Scientist: Which surface of the target does this antibody Fv cover? The target is the thiamine biosynthesis protein ThiS from Eubacteriales.

Its sequence is: MRATVNGVPVELPEVTPLLAFLAERKLDPAVIVIEYNGQILHRDRWPDTCISDGDTLEILSFVGGG

The starting Fv is: VH: QVQLQESGPGLVKPSETLSLTCTVSGGSISRSRYYWGWIRQPPGKGLEWIGSIHYSGLALYNPSLKSRVTISVDTSKNQFSLKMNSMTAADTAVYYCARDHLIRPGDPSRPDSGAIDYWGQGTLVTVSS VL: QSALTQPPSVSGAPGQRVAISCTGSSANIGAGNHVHWYQQLPRTAPKLLIYGNSNRPSGVPDRFSGSQSGTSASLVITGLQPEDEADYFCQSDDDKDYYTVFGTGTKVTVL

Backbone model:
Amino acid sequence: MRATVNGVPVELPEVTPLLAFLAERKLDPAVIVIEYNGQILHRDRWPDTCISDGDTLEILSFVGGG
Amino acid sequence: QVQLQESGPGLVKPSETLSLTCTVSGGSISRSRYYWGWIRQPPGKGLEWIGSIHYSGLALYNPSLKSRVTISVDTSKNQFSLKMNSMTAADTAVYYCARDHLIRPGDPSRPDSGAIDYWGQGTLVTVSS
Amino acid sequence: QSALTQPPSVSGAPGQRVAISCTGSSANIGAGNHVHWYQQLPRTAPKLLIYGNSNRPSGVPDRFSGSQSGTSASLVITGLQPEDEADYFCQSDDDKDYYTVFGTGTKVTVL
Repeated sequence: MRATVNGVPVELPEVTPLLAFLAERKLDPAVIVIEYNGQILHRDRWPDTCISDGDTLEILSFVGGG
Repeated sequence: QVQLQESGPGLVKPSETLSLTCTVSGGSISRSRYYWGWIRQPPGKGLEWIGSIHYSGLALYNPSLKSRVTISVDTSKNQFSLKMNSMTAADTAVYYCARDHLIRPGDPSRPDSGAIDYWGQGTLVTVSS
Repeated sequence: QSALTQPPSVSGAPGQRVAISCTGSSANIGAGNHVHWYQQLPRTAPKLLIYGNSNRPSGVPDRFSGSQSGTSASLVITGLQPEDEADYFCQSDDDKDYYTVFGTGTKVTVL
């Protein structure tokens, strides 16, 4: 399946829990905000959210330059 | 054009709480790529970042100030605010509000990541008995 | 608390070149984090001068240029003008503490 993360196509073998995706990419939840399909995804919704085919994510961070 | 304007008292007594508000005009505080910060400058000295907030409610603070600082956002008024407890004479400074850019990890096309492109005019806060 | 180190002052005659260093560490500039520069004219708020190490916002003359190498950055002003007399601050992010860090500031004097 294919999703778009920060404007880049990403191939995932299956529907992926959001928290598993963040952990695999070593993204620190404490300093990031996520826009899921055009809307801010509040942190209390992260445990119940999966990345599916056609989903679009914007992952934005307070730190991590360059 | 985005404009930022600080408001609040210019004089605070020692041990009291500073409360400042930044009003944003010409643009929305509810934009996911921006975060909104407070920075201070003691007279004749340099700039010190206090903290910043995203409209989602996520905030980060300068570790040396974190125990006494709270930043909040009010999207309905297009404002964000600073509270700083236990003020001392060392906290006398010009306080600025500012707009920062969030970082998009893994995207080298974003040279504006972490840049502060709009500053308020600043408000002098004096801590005096 | 941590700050990026800048010289306290530099000076030059009109038309000359001055350079301002900004020295950081492996936790900020050396981690690949961008460096931004601000000009602060007397009794005014800072203004963004250079972003992303070397980019000029609209309205900033090309006599201002920035660069980054290793754990340090540099701002160069060529063709120095009387109106360039100001304080200049660098800024980056610190990966260790999720911390926006400013340079100590440099006063440019035009002789």

Colleague: It covers a strand surface bearing V31, V33 and L60, nearby loops, and the tail that runs from F62 into the terminal glycines. All structures and outcomes here are computed, with no experimental confirmation. Binder residues carry VH or VL, unprefixed residues are the target's, and numbering is sequential along each chain. Each step is compared with the reference, the best design so far.

Scientist: What verdict would you give VH Y35A + VH I103A?

Colleague: Favourable; predicted binding goes up, and this becomes the reference. VH A35 still touches F62. VH A103 gives up the isoleucine's contacts with V63, G64 and G65 but keeps its backbone hydrogen bond to S61. Meanwhile VL H34 reaches G65 and VH Y55 bonds to E35. Less bulk may let the target settle better, though neither replacement can be credited alone.

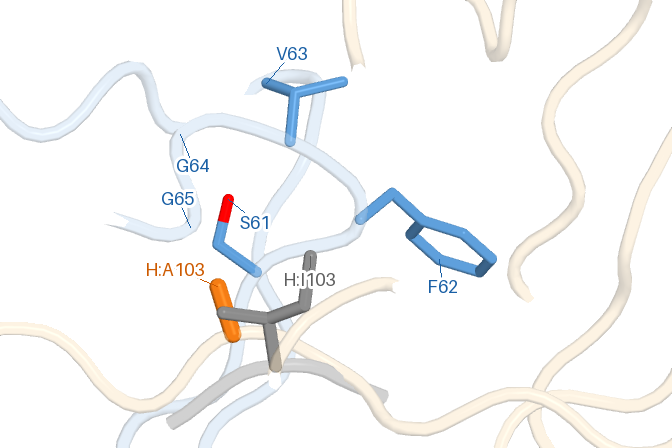
VH I103A beside target S61 to G65, with the old side chain gray, the new one orange and target residues blue. These views use one predicted model apiece and draw its polar contacts as dashes; the text follows the consensus of the predictions, so the two can differ.

Scientist: Is VH L60V a tighter or a looser binder than the reference?

Colleague: Neither; predicted affinity is about the same, so the reference stays. The shorter valine keeps F62 but no longer reaches V31, and VH Y55 loses its bond to E35. Both lost contacts appear dispensable here.

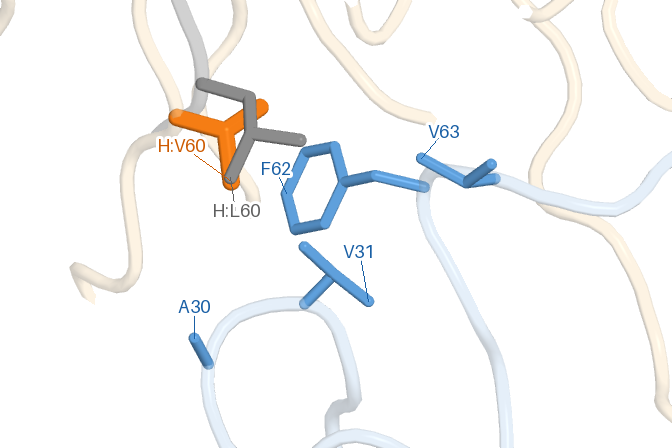
VH L60V near target V31 and F62.

Scientist: If VH L58Q were made, would binding suffer?

Colleague: No, it is predicted to improve, and the replacement is kept. Glutamine preserves leucine's contacts with V33, R43 and F62 and adds a hydrogen bond to the I32 backbone. Its amide plausibly satisfies a polar backbone group while its stem still packs. Elsewhere, VL D93 gains a bond to the G64 backbone.

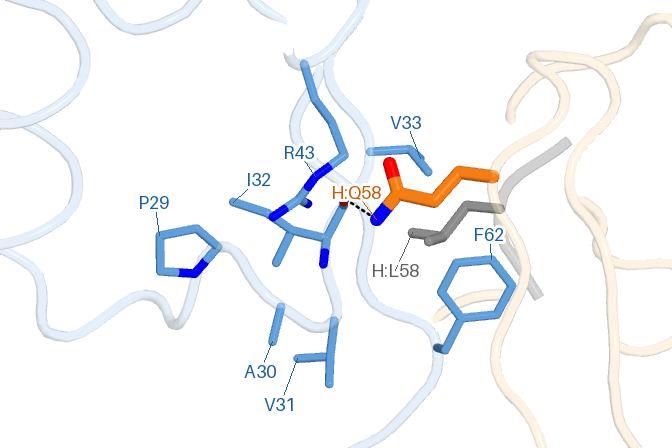
VH L58Q with target I32, V33, R43 and F62.

Scientist: What is the impact of VH S52G + VL Y99F?

Colleague: Modelled binding strength is essentially unaffected, and neither is kept. Glycine gives up most of serine's contact with F62, while VL position 99 only grazes V63 with either ring. Neither hydroxyl seems to contribute much.

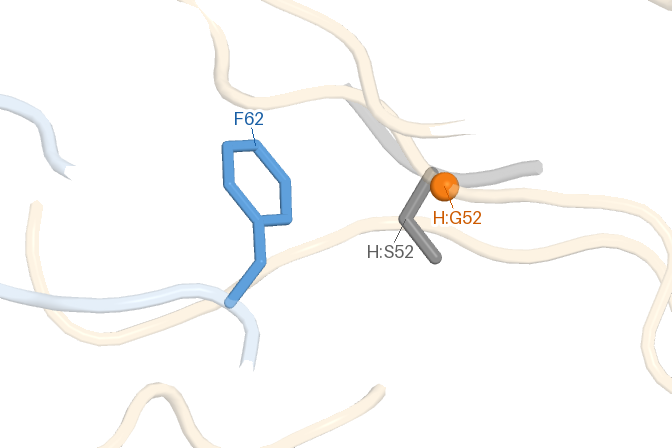
VH S52G beside target F62.

Scientist: Does VH S56F + VL D93W weaken or strengthen the grip?

Colleague: It weakens the predicted grip greatly, so both are dropped. VL D93 hydrogen-bonds to the backbone of G64 and G65; tryptophan lies against F62, V63 and G64 without those bonds. VH F56 adds H42 to its I40 contact, but VH Y55 loses I40. Glycines offer mainly backbone, so a small polar partner probably suits the tail better, although either ring could be responsible.

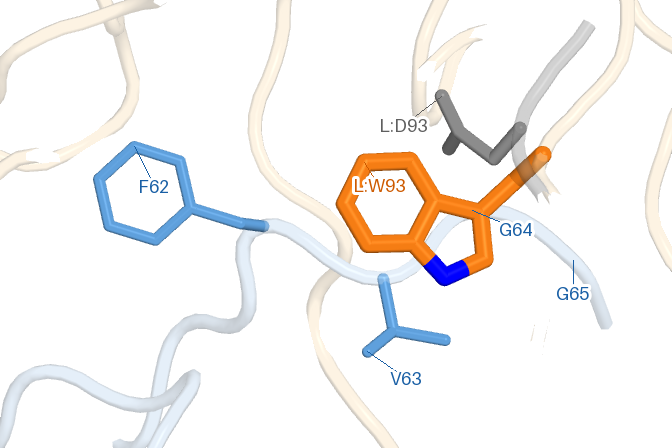
VL D93W along target F62 to G65.

Scientist: Does VH I53Y + VH S56L + VH L60W bind less or more avidly?

Colleague: Far less avidly, by prediction, and the reference stands. VH Y53 makes no lasting contact, VH L56 adds V33, and VH W60 adds V33 and a bond to the A30 backbone. However, VH Q58 loses its I32 bond and VH Y55 loses I40. The larger side chains may be displacing well-placed neighbours.

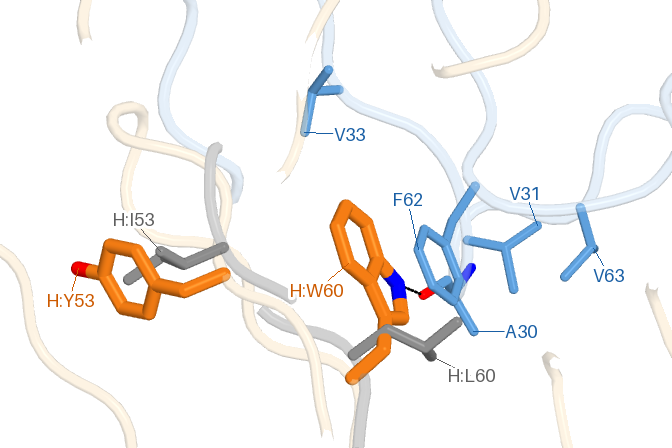
VH L60W + VH I53Y with target A30, V31, V33 and F62.

Scientist: How would you judge VH A35I + VH I53D?

Colleague: Unfavourable; computed binding goes down, and the pair is left behind. VH I35 touches F62 as alanine does, and VH position 53 remains marginal to it, so the contacts offer little explanation. Crowding near F62 or a poorly accommodated charge is possible.

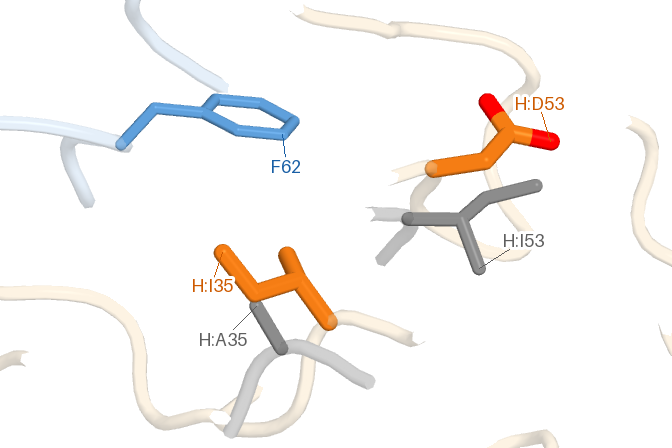
VH A35I + VH I53D around target F62.

Scientist: Is VH S32V + VH S113A + VL Y99E tighter or looser?

Colleague: Neither; expected affinity roughly matches the reference, which stays. VH V32 sits more closely against E35 and L60, VH A113 keeps the G65 contact, and VL E99 merely brushes V63, as tyrosine does. These positions seem tolerant, unless their effects cancel.

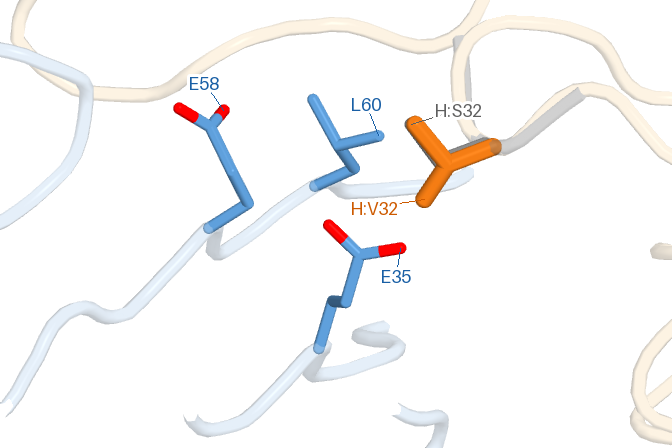
VH S32V near target E35, E58 and L60.

Scientist: Would binding suffer with VH L102I?

Colleague: Yes, it is predicted to suffer, so leucine stays. Both isomers contact L60, S61 and F62, so the partners alone don't explain it. Isoleucine branches closer to the backbone, and I infer that this site is sensitive to shape as well as hydrophobicity.

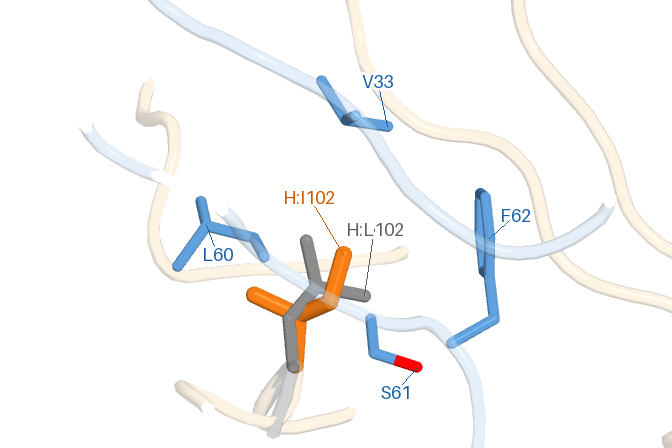
VH L102I beside target L60, S61 and F62.

Scientist: What does VH S56E + VH L60F + VL Y98I do to binding strength?

Colleague: Predicted strength decreases sharply, and none is kept. VL I98 retains V63 but loses tyrosine's hydrogen bond to D28 and its contact with V31. VH E56 brings a charge against hydrophobic V33 and I40, VH F60 adds V63, and VH Q58 trades its I32 bond for bonds to A30 and R43. Losing the D28 partner is one plausible cost among several.

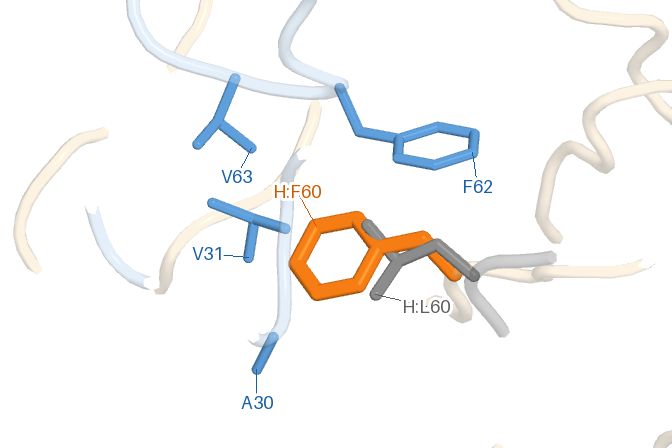
VH L60F with target V31, F62 and V63.

Scientist: Is the grip weakened or strengthened by VH Y55L + VH S56T + VL D95R?

Colleague: Weakened, in the prediction, so the reference holds. Both VH positions still touch I40, but leucine cannot hydrogen-bond to E35. VL R95 loses aspartate's bond to the G64 backbone, and the backbone bond between VL H34 and G65 also goes. Since the E35 bond vanishes harmlessly with VH L60V, the loosened tail is the likelier cause.

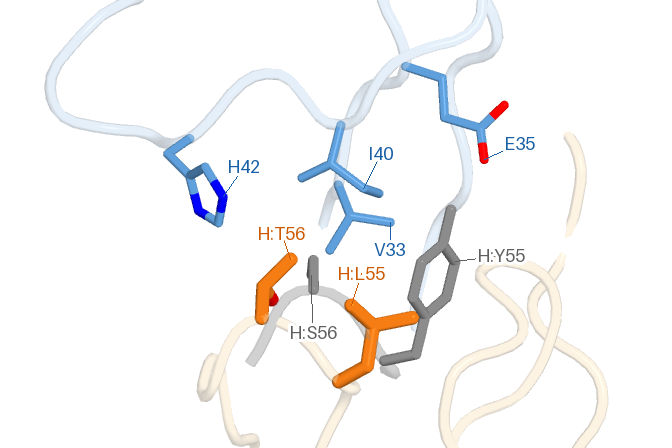
VH S56T + VH Y55L near target E35, I40 and H42.

Scientist: Would VH S52D + VH R104K + VL D93G bind less or more avidly?

Colleague: Less avidly, as modelled, and it is set aside. VH K104 keeps the E58 salt bridge but lacks arginine's bond to the N6 backbone. VL G93 lets go of V63, G64 and G65, and VH D52 puts a charge against the F62 ring. Any of these could contribute.

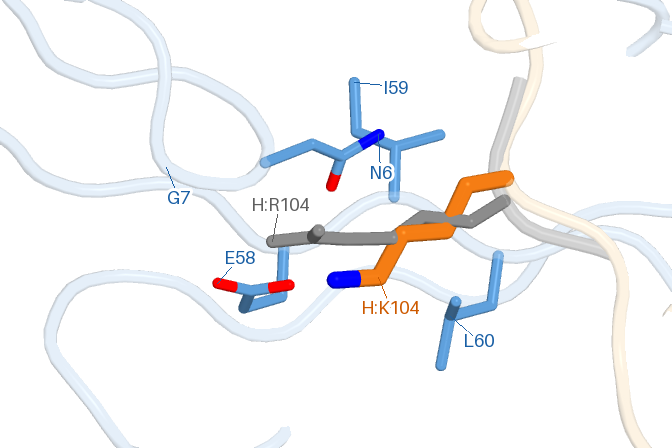
VH R104K with target N6, E58 and L60.

Scientist: What is your verdict on VH L102A + VL G32D?

Colleague: Strongly unfavourable; predicted binding falls a long way, and neither is retained. VH A102 hardly reaches L60 and S61 and loses F62, while VL D32 stays on the fringe of the tail. An unfilled hydrophobic space would fit the sensitivity seen with VH L102I, though the added charge may also matter.

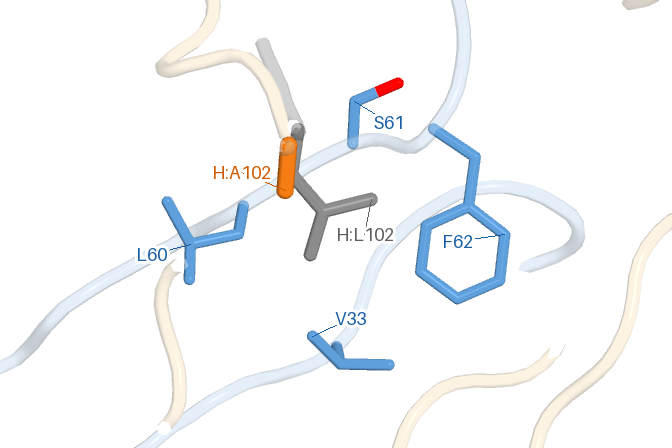
VH L102A near target L60, S61 and F62.

Scientist: Does VH H54S + VH Q58E make a tighter or a looser binder?

Colleague: A looser one, by prediction, so the reference is unchanged. VH S54 largely withdraws from V33 and F62. VH E58 forms a salt bridge with R43 but loses F62 and the I32 bond. The new charge pair apparently cannot make up for what is lost around this hydrophobic patch.

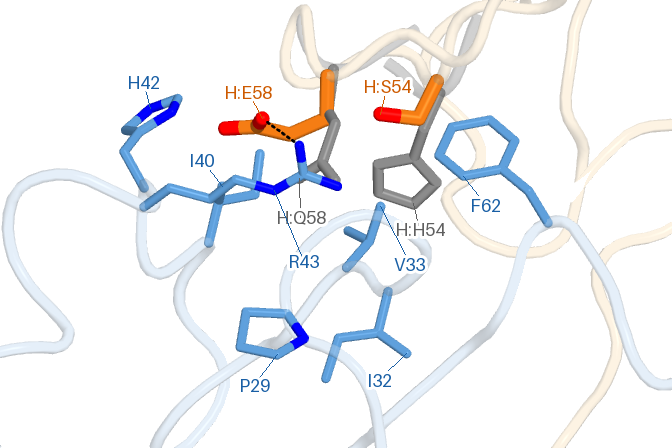
VH Q58E + VH H54S with target I32, V33, R43 and F62.

Scientist: If VH I53Q + VH R104L were made, would binding suffer?

Colleague: Yes, computed binding suffers, and both are dropped. VH L104 still touches L60 but loses the E58 salt bridge and the N6 contacts. VH Q53 gives up only a faint touch on F62. That points toward arginine's polar end, although every variant altering VH I53 so far also fares worse.

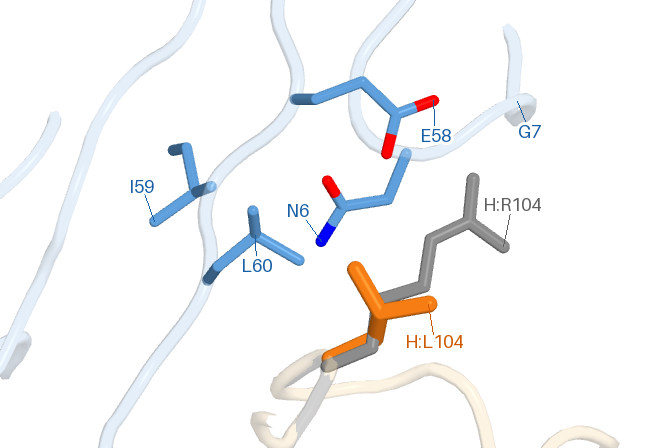
VH R104L beside target N6, E58 and L60.

Scientist: Identify the impact of VH Q58F + VH P111S + VL Y98K.

Colleague: Predicted binding strength increases, and all three enter the reference. VH F58 forgoes the I32 bond but lays a ring against V33, R43 and F62. VL K98 turns the D28 hydrogen bond into a salt bridge, keeping V31 and losing V63. VH position 111 has no persistent target contact either way. Aromatic packing and charge pairing are both plausible gains, but this step cannot separate them.

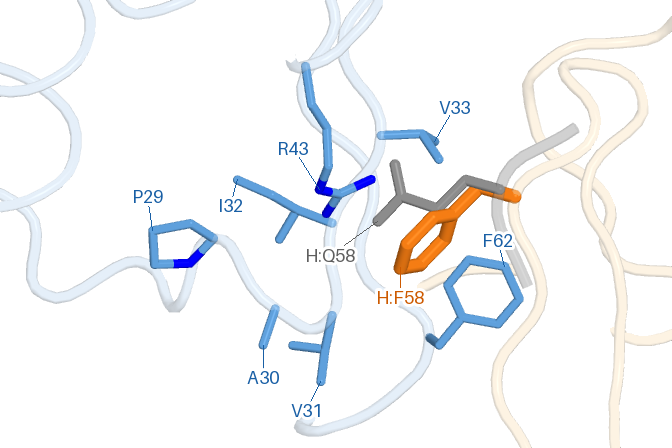
VH Q58F with target I32, V33, R43 and F62.

Scientist: Does VH L102N + VH R104L + VH P105L weaken or strengthen the grip?

Colleague: It weakens the modelled grip severely, so the reference stays. The binder cannot be placed reliably, leaving no new contacts to describe. The original residues cover L60 to F62, pair with E58 and touch N6 and L27, so changing them together probably removes a central anchor.

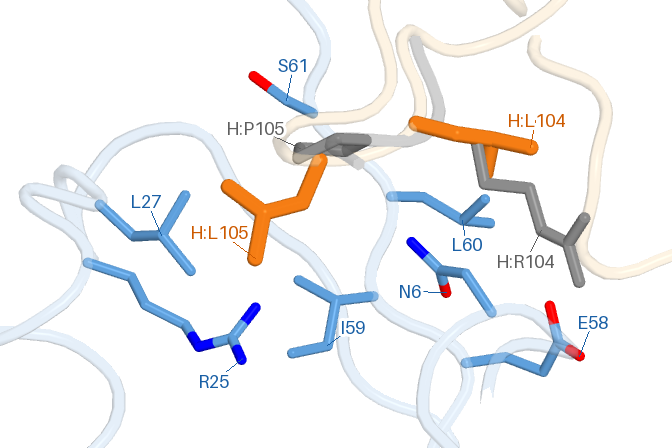
VH P105L + VH R104L with target N6, L27, E58 and L60.

Scientist: Does VH A35F + VL K98W bind less or more avidly than the reference?

Colleague: Less avidly, the prediction says, and neither is kept. VL W98 has no stable contact, forfeiting the D28 salt bridge and V31. VH F35 touches F62, but VH S52 and VH H54 lose it. Both the missing charge pair and crowding around F62 could explain this.

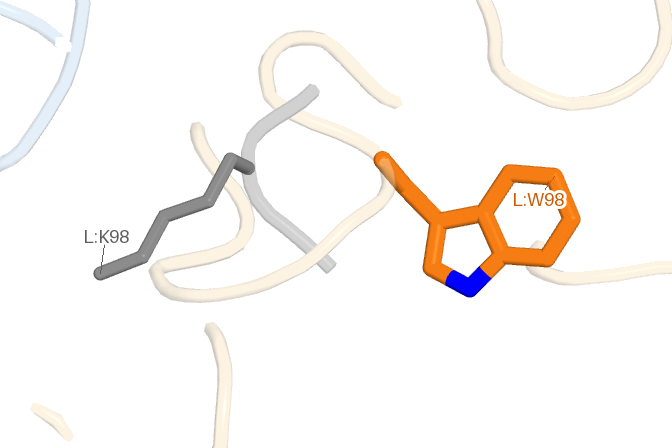
VL K98W, with the old binder laid onto the new pose.

Scientist: Which design is best overall?

Colleague: The one carrying VH Y35A + VH L58F + VH I103A + VH P111S + VL Y98K. It is predicted to bind far better than the start, with a confidently modelled interface.

Its sequence is: VH: QVQLQESGPGLVKPSETLSLTCTVSGGSISRSRYAWGWIRQPPGKGLEWIGSIHYSGFALYNPSLKSRVTISVDTSKNQFSLKMNSMTAADTAVYYCARDHLARPGDPSRSDSGAIDYWGQGTLVTVSS VL: QSALTQPPSVSGAPGQRVAISCTGSSANIGAGNHVHWYQQLPRTAPKLLIYGNSNRPSGVPDRFSGSQSGTSASLVITGLQPEDEADYFCQSDDDKDKYTVFGTGTKVTVL

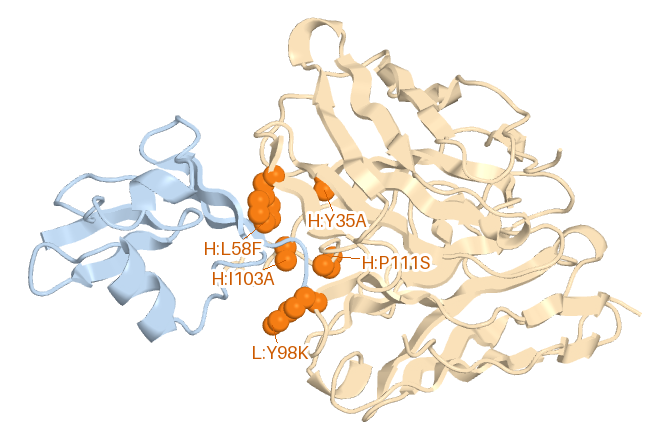
The whole final complex, with the target pale blue, the binder pale orange and side chains that differ from the start as orange spheres.

Scientist: So what does this target want from a binder?

Colleague: The predictions favour a closely fitted hydrophobic centre with polar partners around it. Against L60 to F62, they favour leucine at VH 102, where even isoleucine falls short. Over V33 and F62, they favour VH H54 and either glutamine or, in the final combination, phenylalanine at VH 58. Leucine or valine serves at VH 60, and alanines at VH 35 and VH 103 are favoured as a pair.

Around that centre, the best design pairs VH R104 with E58 and N6, and VL K98 with D28, while VL D93 and VL H34 hydrogen-bond to the backbone of the glycine tail. The predictions argue against stripping those polar partners, shrinking VH L102, or adding bulk at VH 35, VH 56, VH 60 or VL 93. Those warnings come from combined replacements, so each position's share remains uncertain.